# Designing a minibinder for a bacterial HD domain-containing protein

The target is an HD domain-containing protein from Bacteria.

Target sequence: MSSGLSQRFEDALTFTARLHATQTRKGTEIPYIAHLLAVASLVITHGGDQDEAIAGLFHDTIEDQGGRPTWEMIRAQFGERVAAIIDGCTDTDVQLKPPWRERKERYLHHLRAASPSVKLVAAAVCEV

Starting binder sequence: MSEEFIKALARALRILKKFEDMSPAERLERLAHAATEIIKAGSPEKAEEMVKEFEKELERRRQ

All structures here are computed, so every effect on binding is a prediction and not a measurement.

## The helical contact face

The first mutant combines L13W and A25Y in the binder, and it is predicted to weaken binding sharply against the starting design, our initial reference. Binder L13, on helix 1, normally rests against target F9 and E10. Binder A25, on helix 2, lies against target I44 and hydrogen-bonds through its backbone to target S41. The mutant has no reliable placement on the target. Either large ring could crowd the interface, and the pair cannot tell us which does.

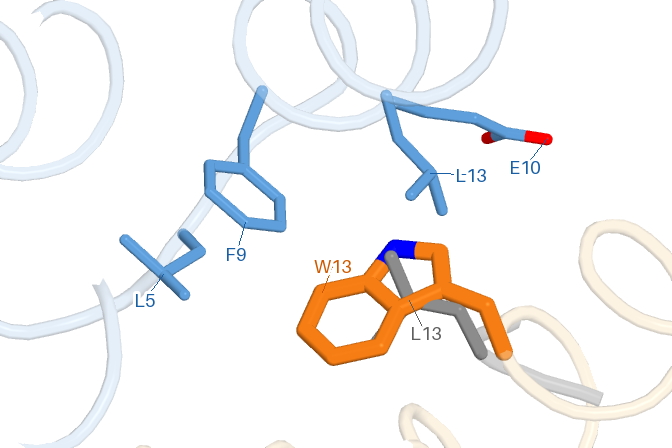
Binder substitution L13W near target L5, F9, E10 and L13, with the old side chain gray, the new one orange and target residues blue. In every panel, a dashed line is a polar contact in that particular model; a bond that most other predictions lack is treated as absent in the text.

With I6M and A32D, the binder is far less likely to bind, by the model. In the reference, binder I6 lies across target T14, A17 and R18, while A32 meets target A34 and L37. The mutant finds no convincing docking position. Burying an aspartate against nonpolar neighbors is usually costly, though the methionine may also contribute.

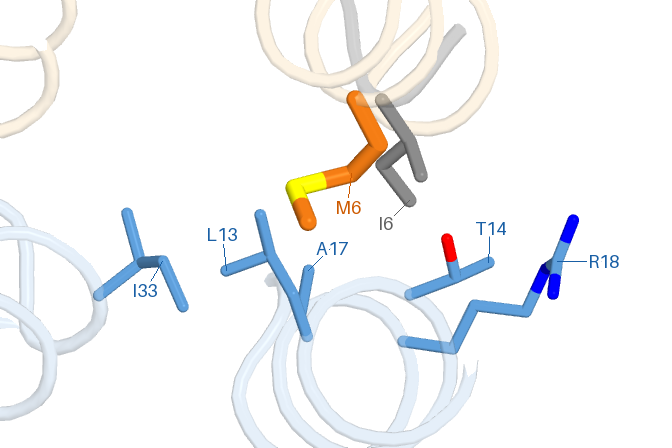
I6M, laid onto the earlier design's pose, with target L13, T14, A17, R18 and I33.

Pairing E3L with I6M also sends computed binding steeply down. Leucine cannot make the salt bridge that binder E3 forms with target R18, and methionine alters the packing beside that same arginine. The arrangement of the complex becomes uncertain, and the two effects cannot be separated.

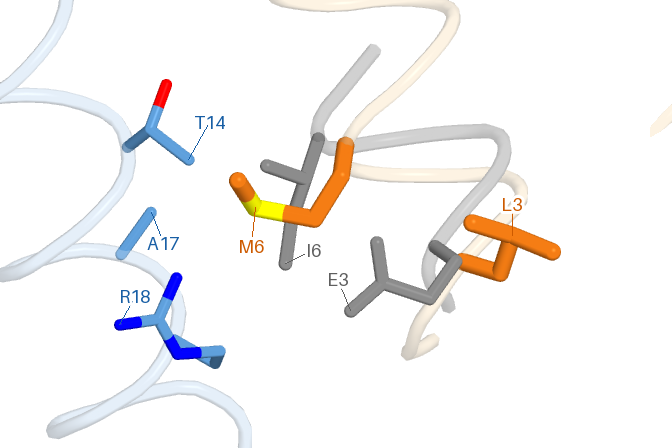
I6M and E3L with target T14, A17 and R18.

A10V, on helix 1, is predicted to be beneficial. The alanine only grazes target E10 and T14. Valine stays in light contact with both and also reaches target L13, while binder L13 loses its contact with target E10. A little extra nonpolar volume may fill a gap, although such faint contacts only partly explain the gain. This mutant becomes the reference.

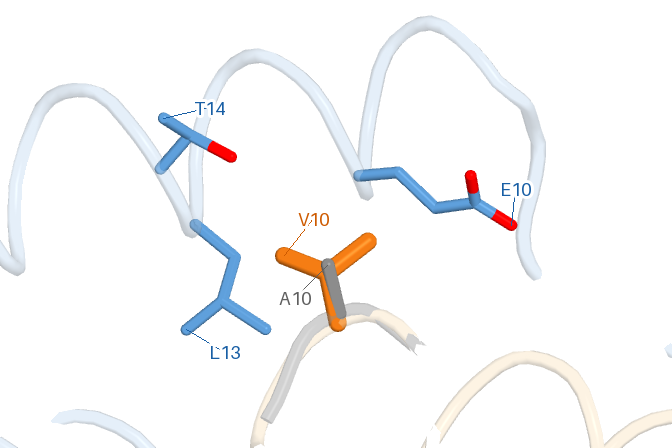
A10V with target E10, L13 and T14.

L31M, on helix 2, underperforms badly in silico. The leucine sits against target L37, and with methionine there the model cannot settle on a bound arrangement. This substitution stands alone, so the loss belongs to it. Both residues are hydrophobic and similar in size, which suggests that the site depends on leucine's branched shape.

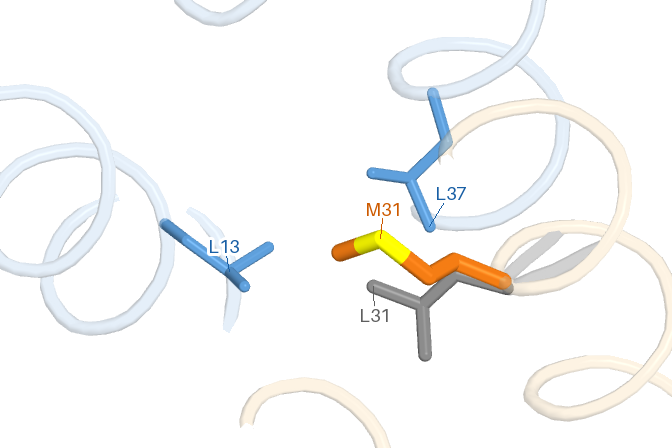
L31M with target L13 and L37.

## The edges of the interface

A25Y together with I39M is predicted to weaken binding. The tyrosine keeps the backbone hydrogen bond to target S41 and leans on that serine. Near the end of helix 2, methionine retains the isoleucine's contact with target P31 and adds T22. Binder L13 gains contacts with target E10 and L13, but binder M1 loses its hold on target A21 and I33, including a backbone hydrogen bond to A21. New contacts in one place may thus cost established ones elsewhere. Since tyrosine can be accommodated at 25, L13W probably contributed to the first mutant's larger loss.

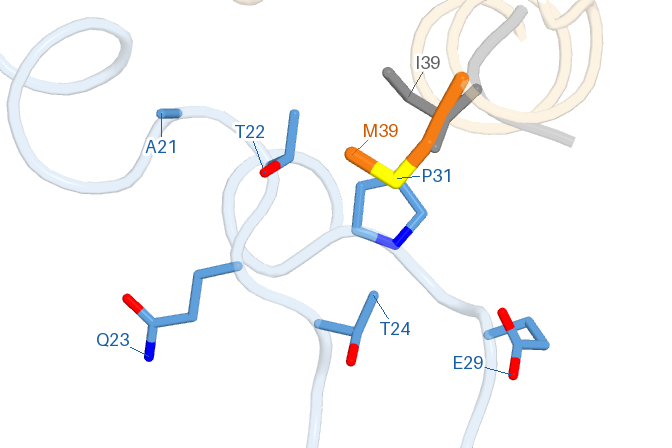
I39M with target A21, T22, Q23, T24, E29 and P31.

Computed binding goes down with E3R. The glutamate's salt bridge to target R18 disappears, and the arginine finds no lasting partner. This single charge reversal argues for an acid at the start of helix 1, where it can complement the target's positive charge.

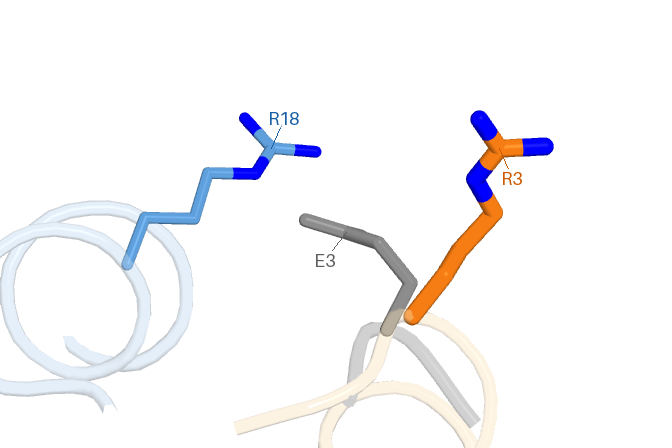
E3R with target R18.

The combination of I6L and R27I is predicted to be neutral. Leucine at 6 keeps target T14 and R18 but loses A17, and isoleucine at 27 touches target L5 as the arginine did. Binder L13 also slips away from target F9. The charge at 27 looks dispensable here, perhaps because the contact with L5 needs only a hydrocarbon surface. The reference is unchanged.

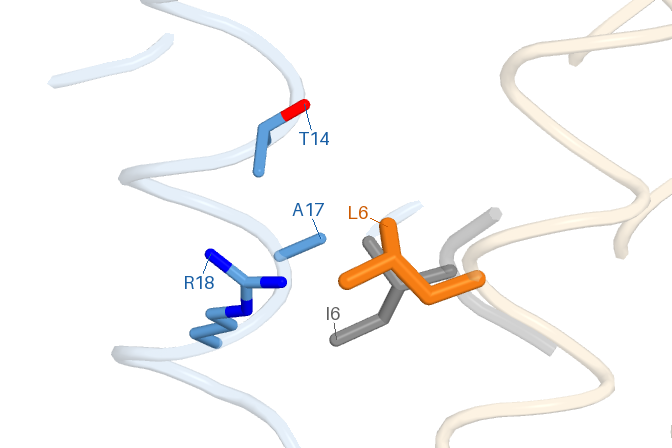
I6L with target T14, A17 and R18.

P24A with E29R makes the binder more likely to bind, by the model. At the start of helix 2, alanine keeps the proline's contacts with target L5 and I44 and gives up S3. Binder E29 touched and hydrogen-bonded to target S41, whereas the arginine only brushes S41 and T45. These thinner contacts do not explain the gain, and neither substitution can be credited separately. Both enter the reference.

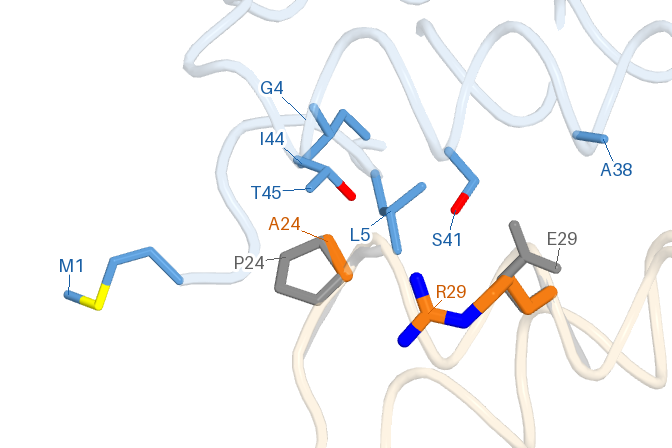
P24A and E29R with target M1, G4, L5, A38, S41, I44 and T45.

## Around target E10 and S41

R14L plus A25H is predicted to be strongly deleterious. Binder R14, on helix 1, lies along target E10 and forms a salt bridge with it, while A25 now nestles against target S41, I44 and T45. The mutant has no dependable bound position. Leucine removes the charge pairing and histidine brings a ring into a close fit, so either could be responsible.

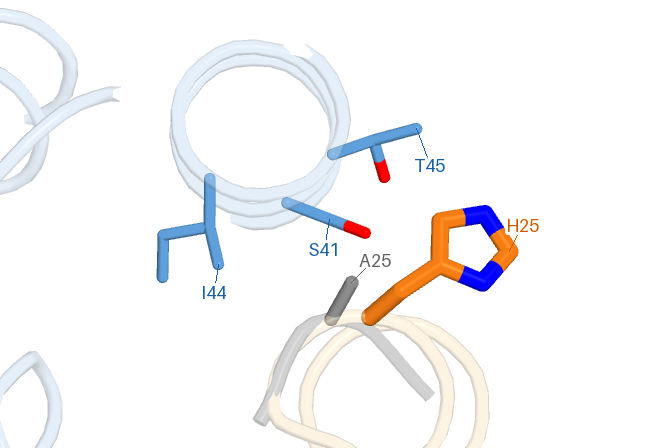
A25H, laid onto the earlier design's pose, with target S41, I44 and T45.

Computed binding falls a long way with E3P and R14E. Proline at 3 makes no persistent contact, so the bridge to target R18 is gone. Glutamate at 14 replaces the bridge to target E10 with a close approach of two negative charges, and binder R27 loses target L5. Removing two attractions while adding a repulsion is a plausible reason for so large a drop.

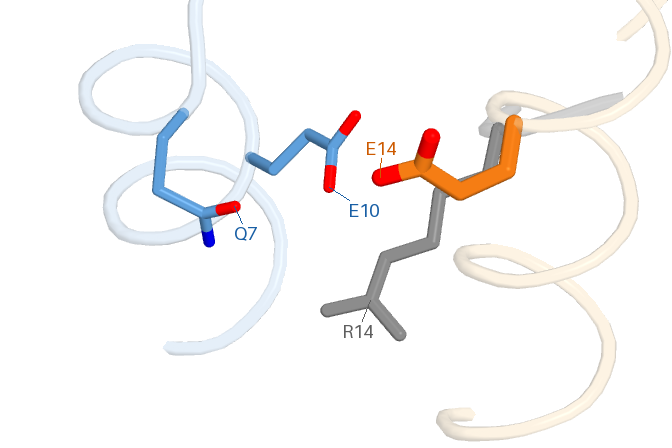
R14E with target Q7 and E10.

The mutant carrying R11K and A25G underperforms in silico. Neither arginine nor lysine at 11 engages the target steadily. Glycine at 25 preserves the backbone hydrogen bond to target S41 but loses the alanine's packing against S41, I44 and T45. The missing methyl group is the likelier cause, and glycine may also loosen the helix, though R11K cannot be excluded.

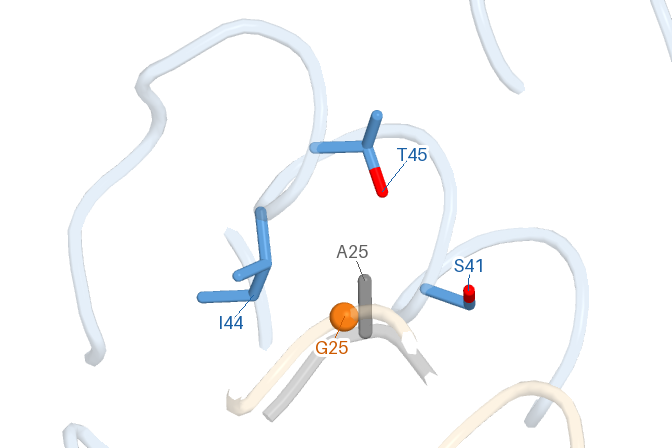
A25G with target S41, I44 and T45.

## Target I33, L37 and the neighboring loop

With E3N and L9F, the binder is much less likely to bind, by the model. Asparagine lacks the charge to form a salt bridge with target R18, and phenylalanine puts a rigid ring where binder L9 meets target I33. No clear docking emerges. Even reversing the charge at 3 was less damaging, albeit in an earlier reference, so I suspect the ring adds a packing problem.

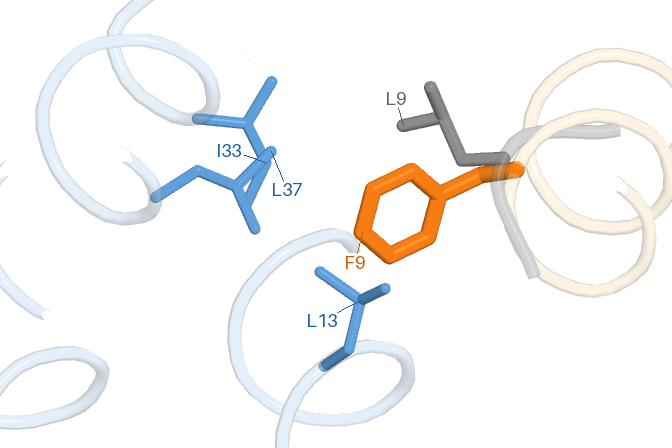
L9F, laid onto the earlier design's pose, with target L13, I33 and L37.

I39G with K40M is predicted to strengthen binding. Binder I39 rested on target P31, and glycine only skims P31 and target E29. Binder K40 had no stable partner, but methionine reaches target I30. Nearby, binder T36 moves from target P31 to I30, F5 picks up P31, and A35 meets target A34. Removing one side chain and making its neighbor hydrophobic may let this loop settle better against the binder, although neither change is tested alone. The pair is carried into the reference.

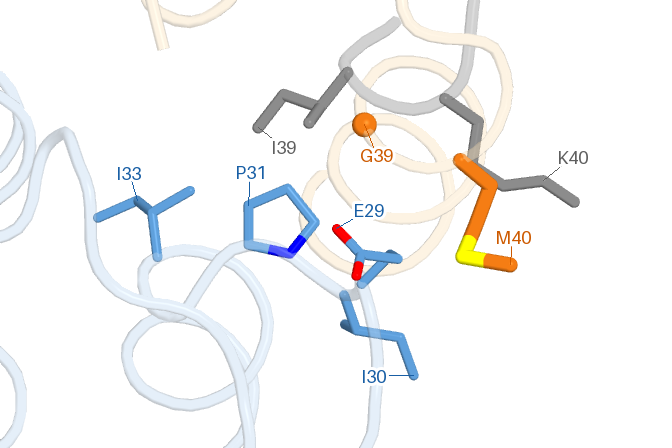
I39G and K40M with target E29, I30, P31 and I33.

I6M combined with L31W is predicted to weaken binding severely. The reference has I6 against target T14, A17 and R18 and L31 against target L37, whereas the mutant cannot be placed with any assurance. Tryptophan, like methionine earlier, probably fails to match the space that leucine fills at 31. I6M has accompanied a large loss each time, but always with a second substitution, so its own cost is unknown.

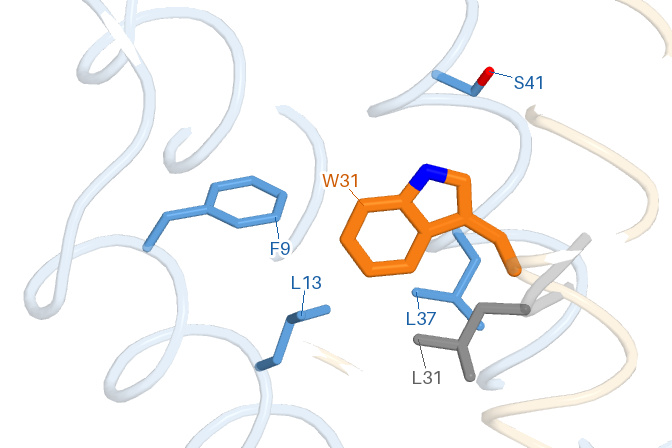
L31W with target F9, L13, L37 and S41.

## The outer surface and the patch around target L5

Computed binding is essentially unchanged by E20D and K56E. Binder position 20 lies in a loop and 56 on helix 3, and neither holds a contact with the target before or after. Even a charge reversal seems to matter little away from the interface. The reference stays as it is.

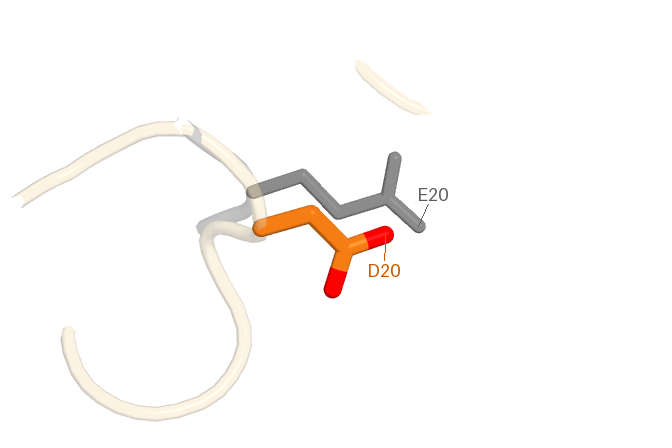
E20D, with no target residue close enough to be drawn.

L13V with K17E is predicted to be highly deleterious. Valine at binder position 13 touches target L5 instead of F9. Glutamate at 17 keeps the lysine's contact with target L5 and a hydrogen bond to its backbone, and adds G4, but it forfeits the salt bridge to target E10. Binder R27 also loses target L5. As with R14E, an acid replaces one of E10's partners, though the shorter side chain at 13 may share the responsibility.

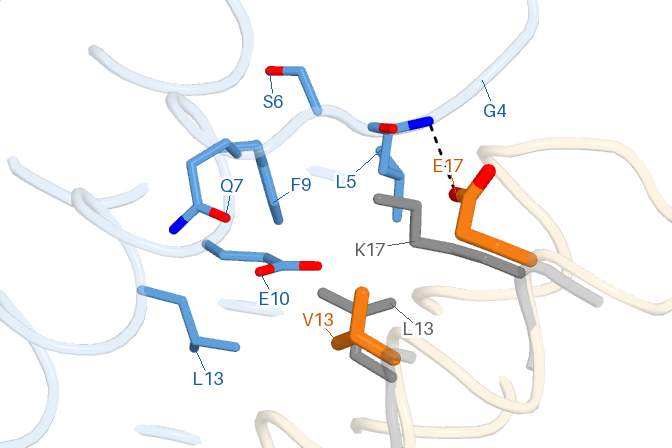
K17E and L13V with target G4, L5, S6, Q7, F9, E10 and L13.

The E3Y and L28Y mutant underperforms by a wide margin in silico. Tyrosine at 3 cannot supply the charge that pairs with target R18. Binder L28 sits among target L5, F9, A40 and S41, a pocket that may be too tight for a ring bearing a hydroxyl. The model yields no trustworthy complex, so crowding remains an inference.

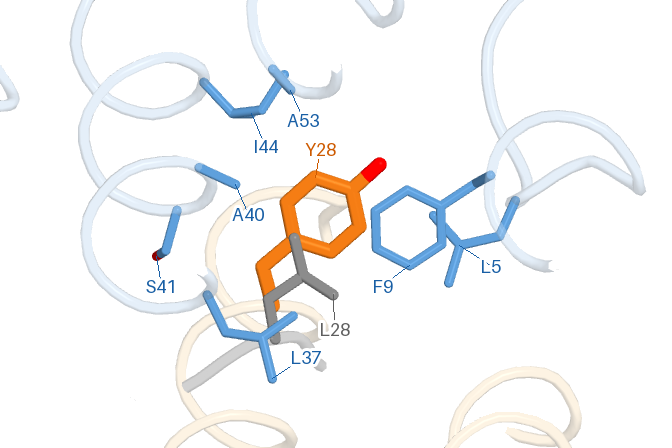
L28Y with target L5, F9, L37, A40, S41, I44 and A53.

## What this target wants

The best design carries A10V, P24A, E29R, I39G and K40M. It far outperforms the starting design in silico, and its interface is modeled with confidence.

Final binder sequence: MSEEFIKALVRALRILKKFEDMSAAERLRRLAHAATEIGMAGSPEKAEEMVKEFEKELERRRQ

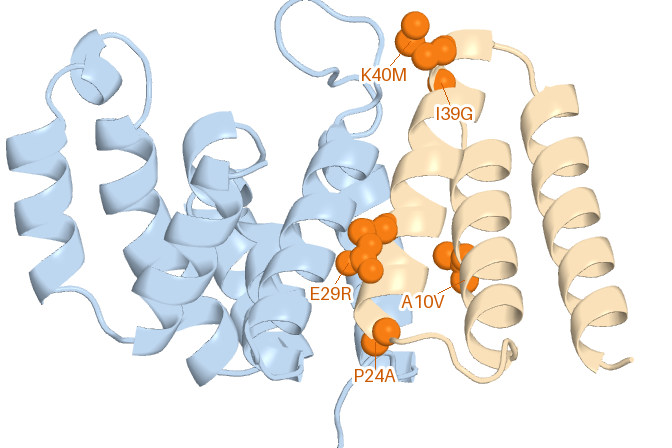
The final complex, with the target pale blue, the binder pale orange and side chains that differ from the start as orange spheres.

The predictions favor a closely fitted aliphatic core. On helix 1, binder I6 covers target T14, A17 and R18, with leucine apparently tolerated, while L9 meets target I33, L13 meets F9, and valine is preferred to alanine at 10. On helix 2, binder L28 fills the pocket by target L5 and F9, and L31 meets target L37. Alanine suits binder position 25, against target S41, I44 and T45, and position 32, against target A34, L37 and A38.

Around that core, the model favors an acid at binder position 3 for target R18, and basic residues at 14 and 17 for target E10. Binder M1 adds a backbone hydrogen bond to target A21. The other gains come in pairs at the ends of helix 2: binder A24 with R29, and G39 with M40, whose side chain reaches target I30.

The predictions argue against methionine at binder position 31 and arginine at 3, each tested alone. On the less certain evidence of paired substitutions, they also disfavor aromatic rings in the core, methionine at 6, glycine at 25, a buried acid at 32 and acids facing target E10.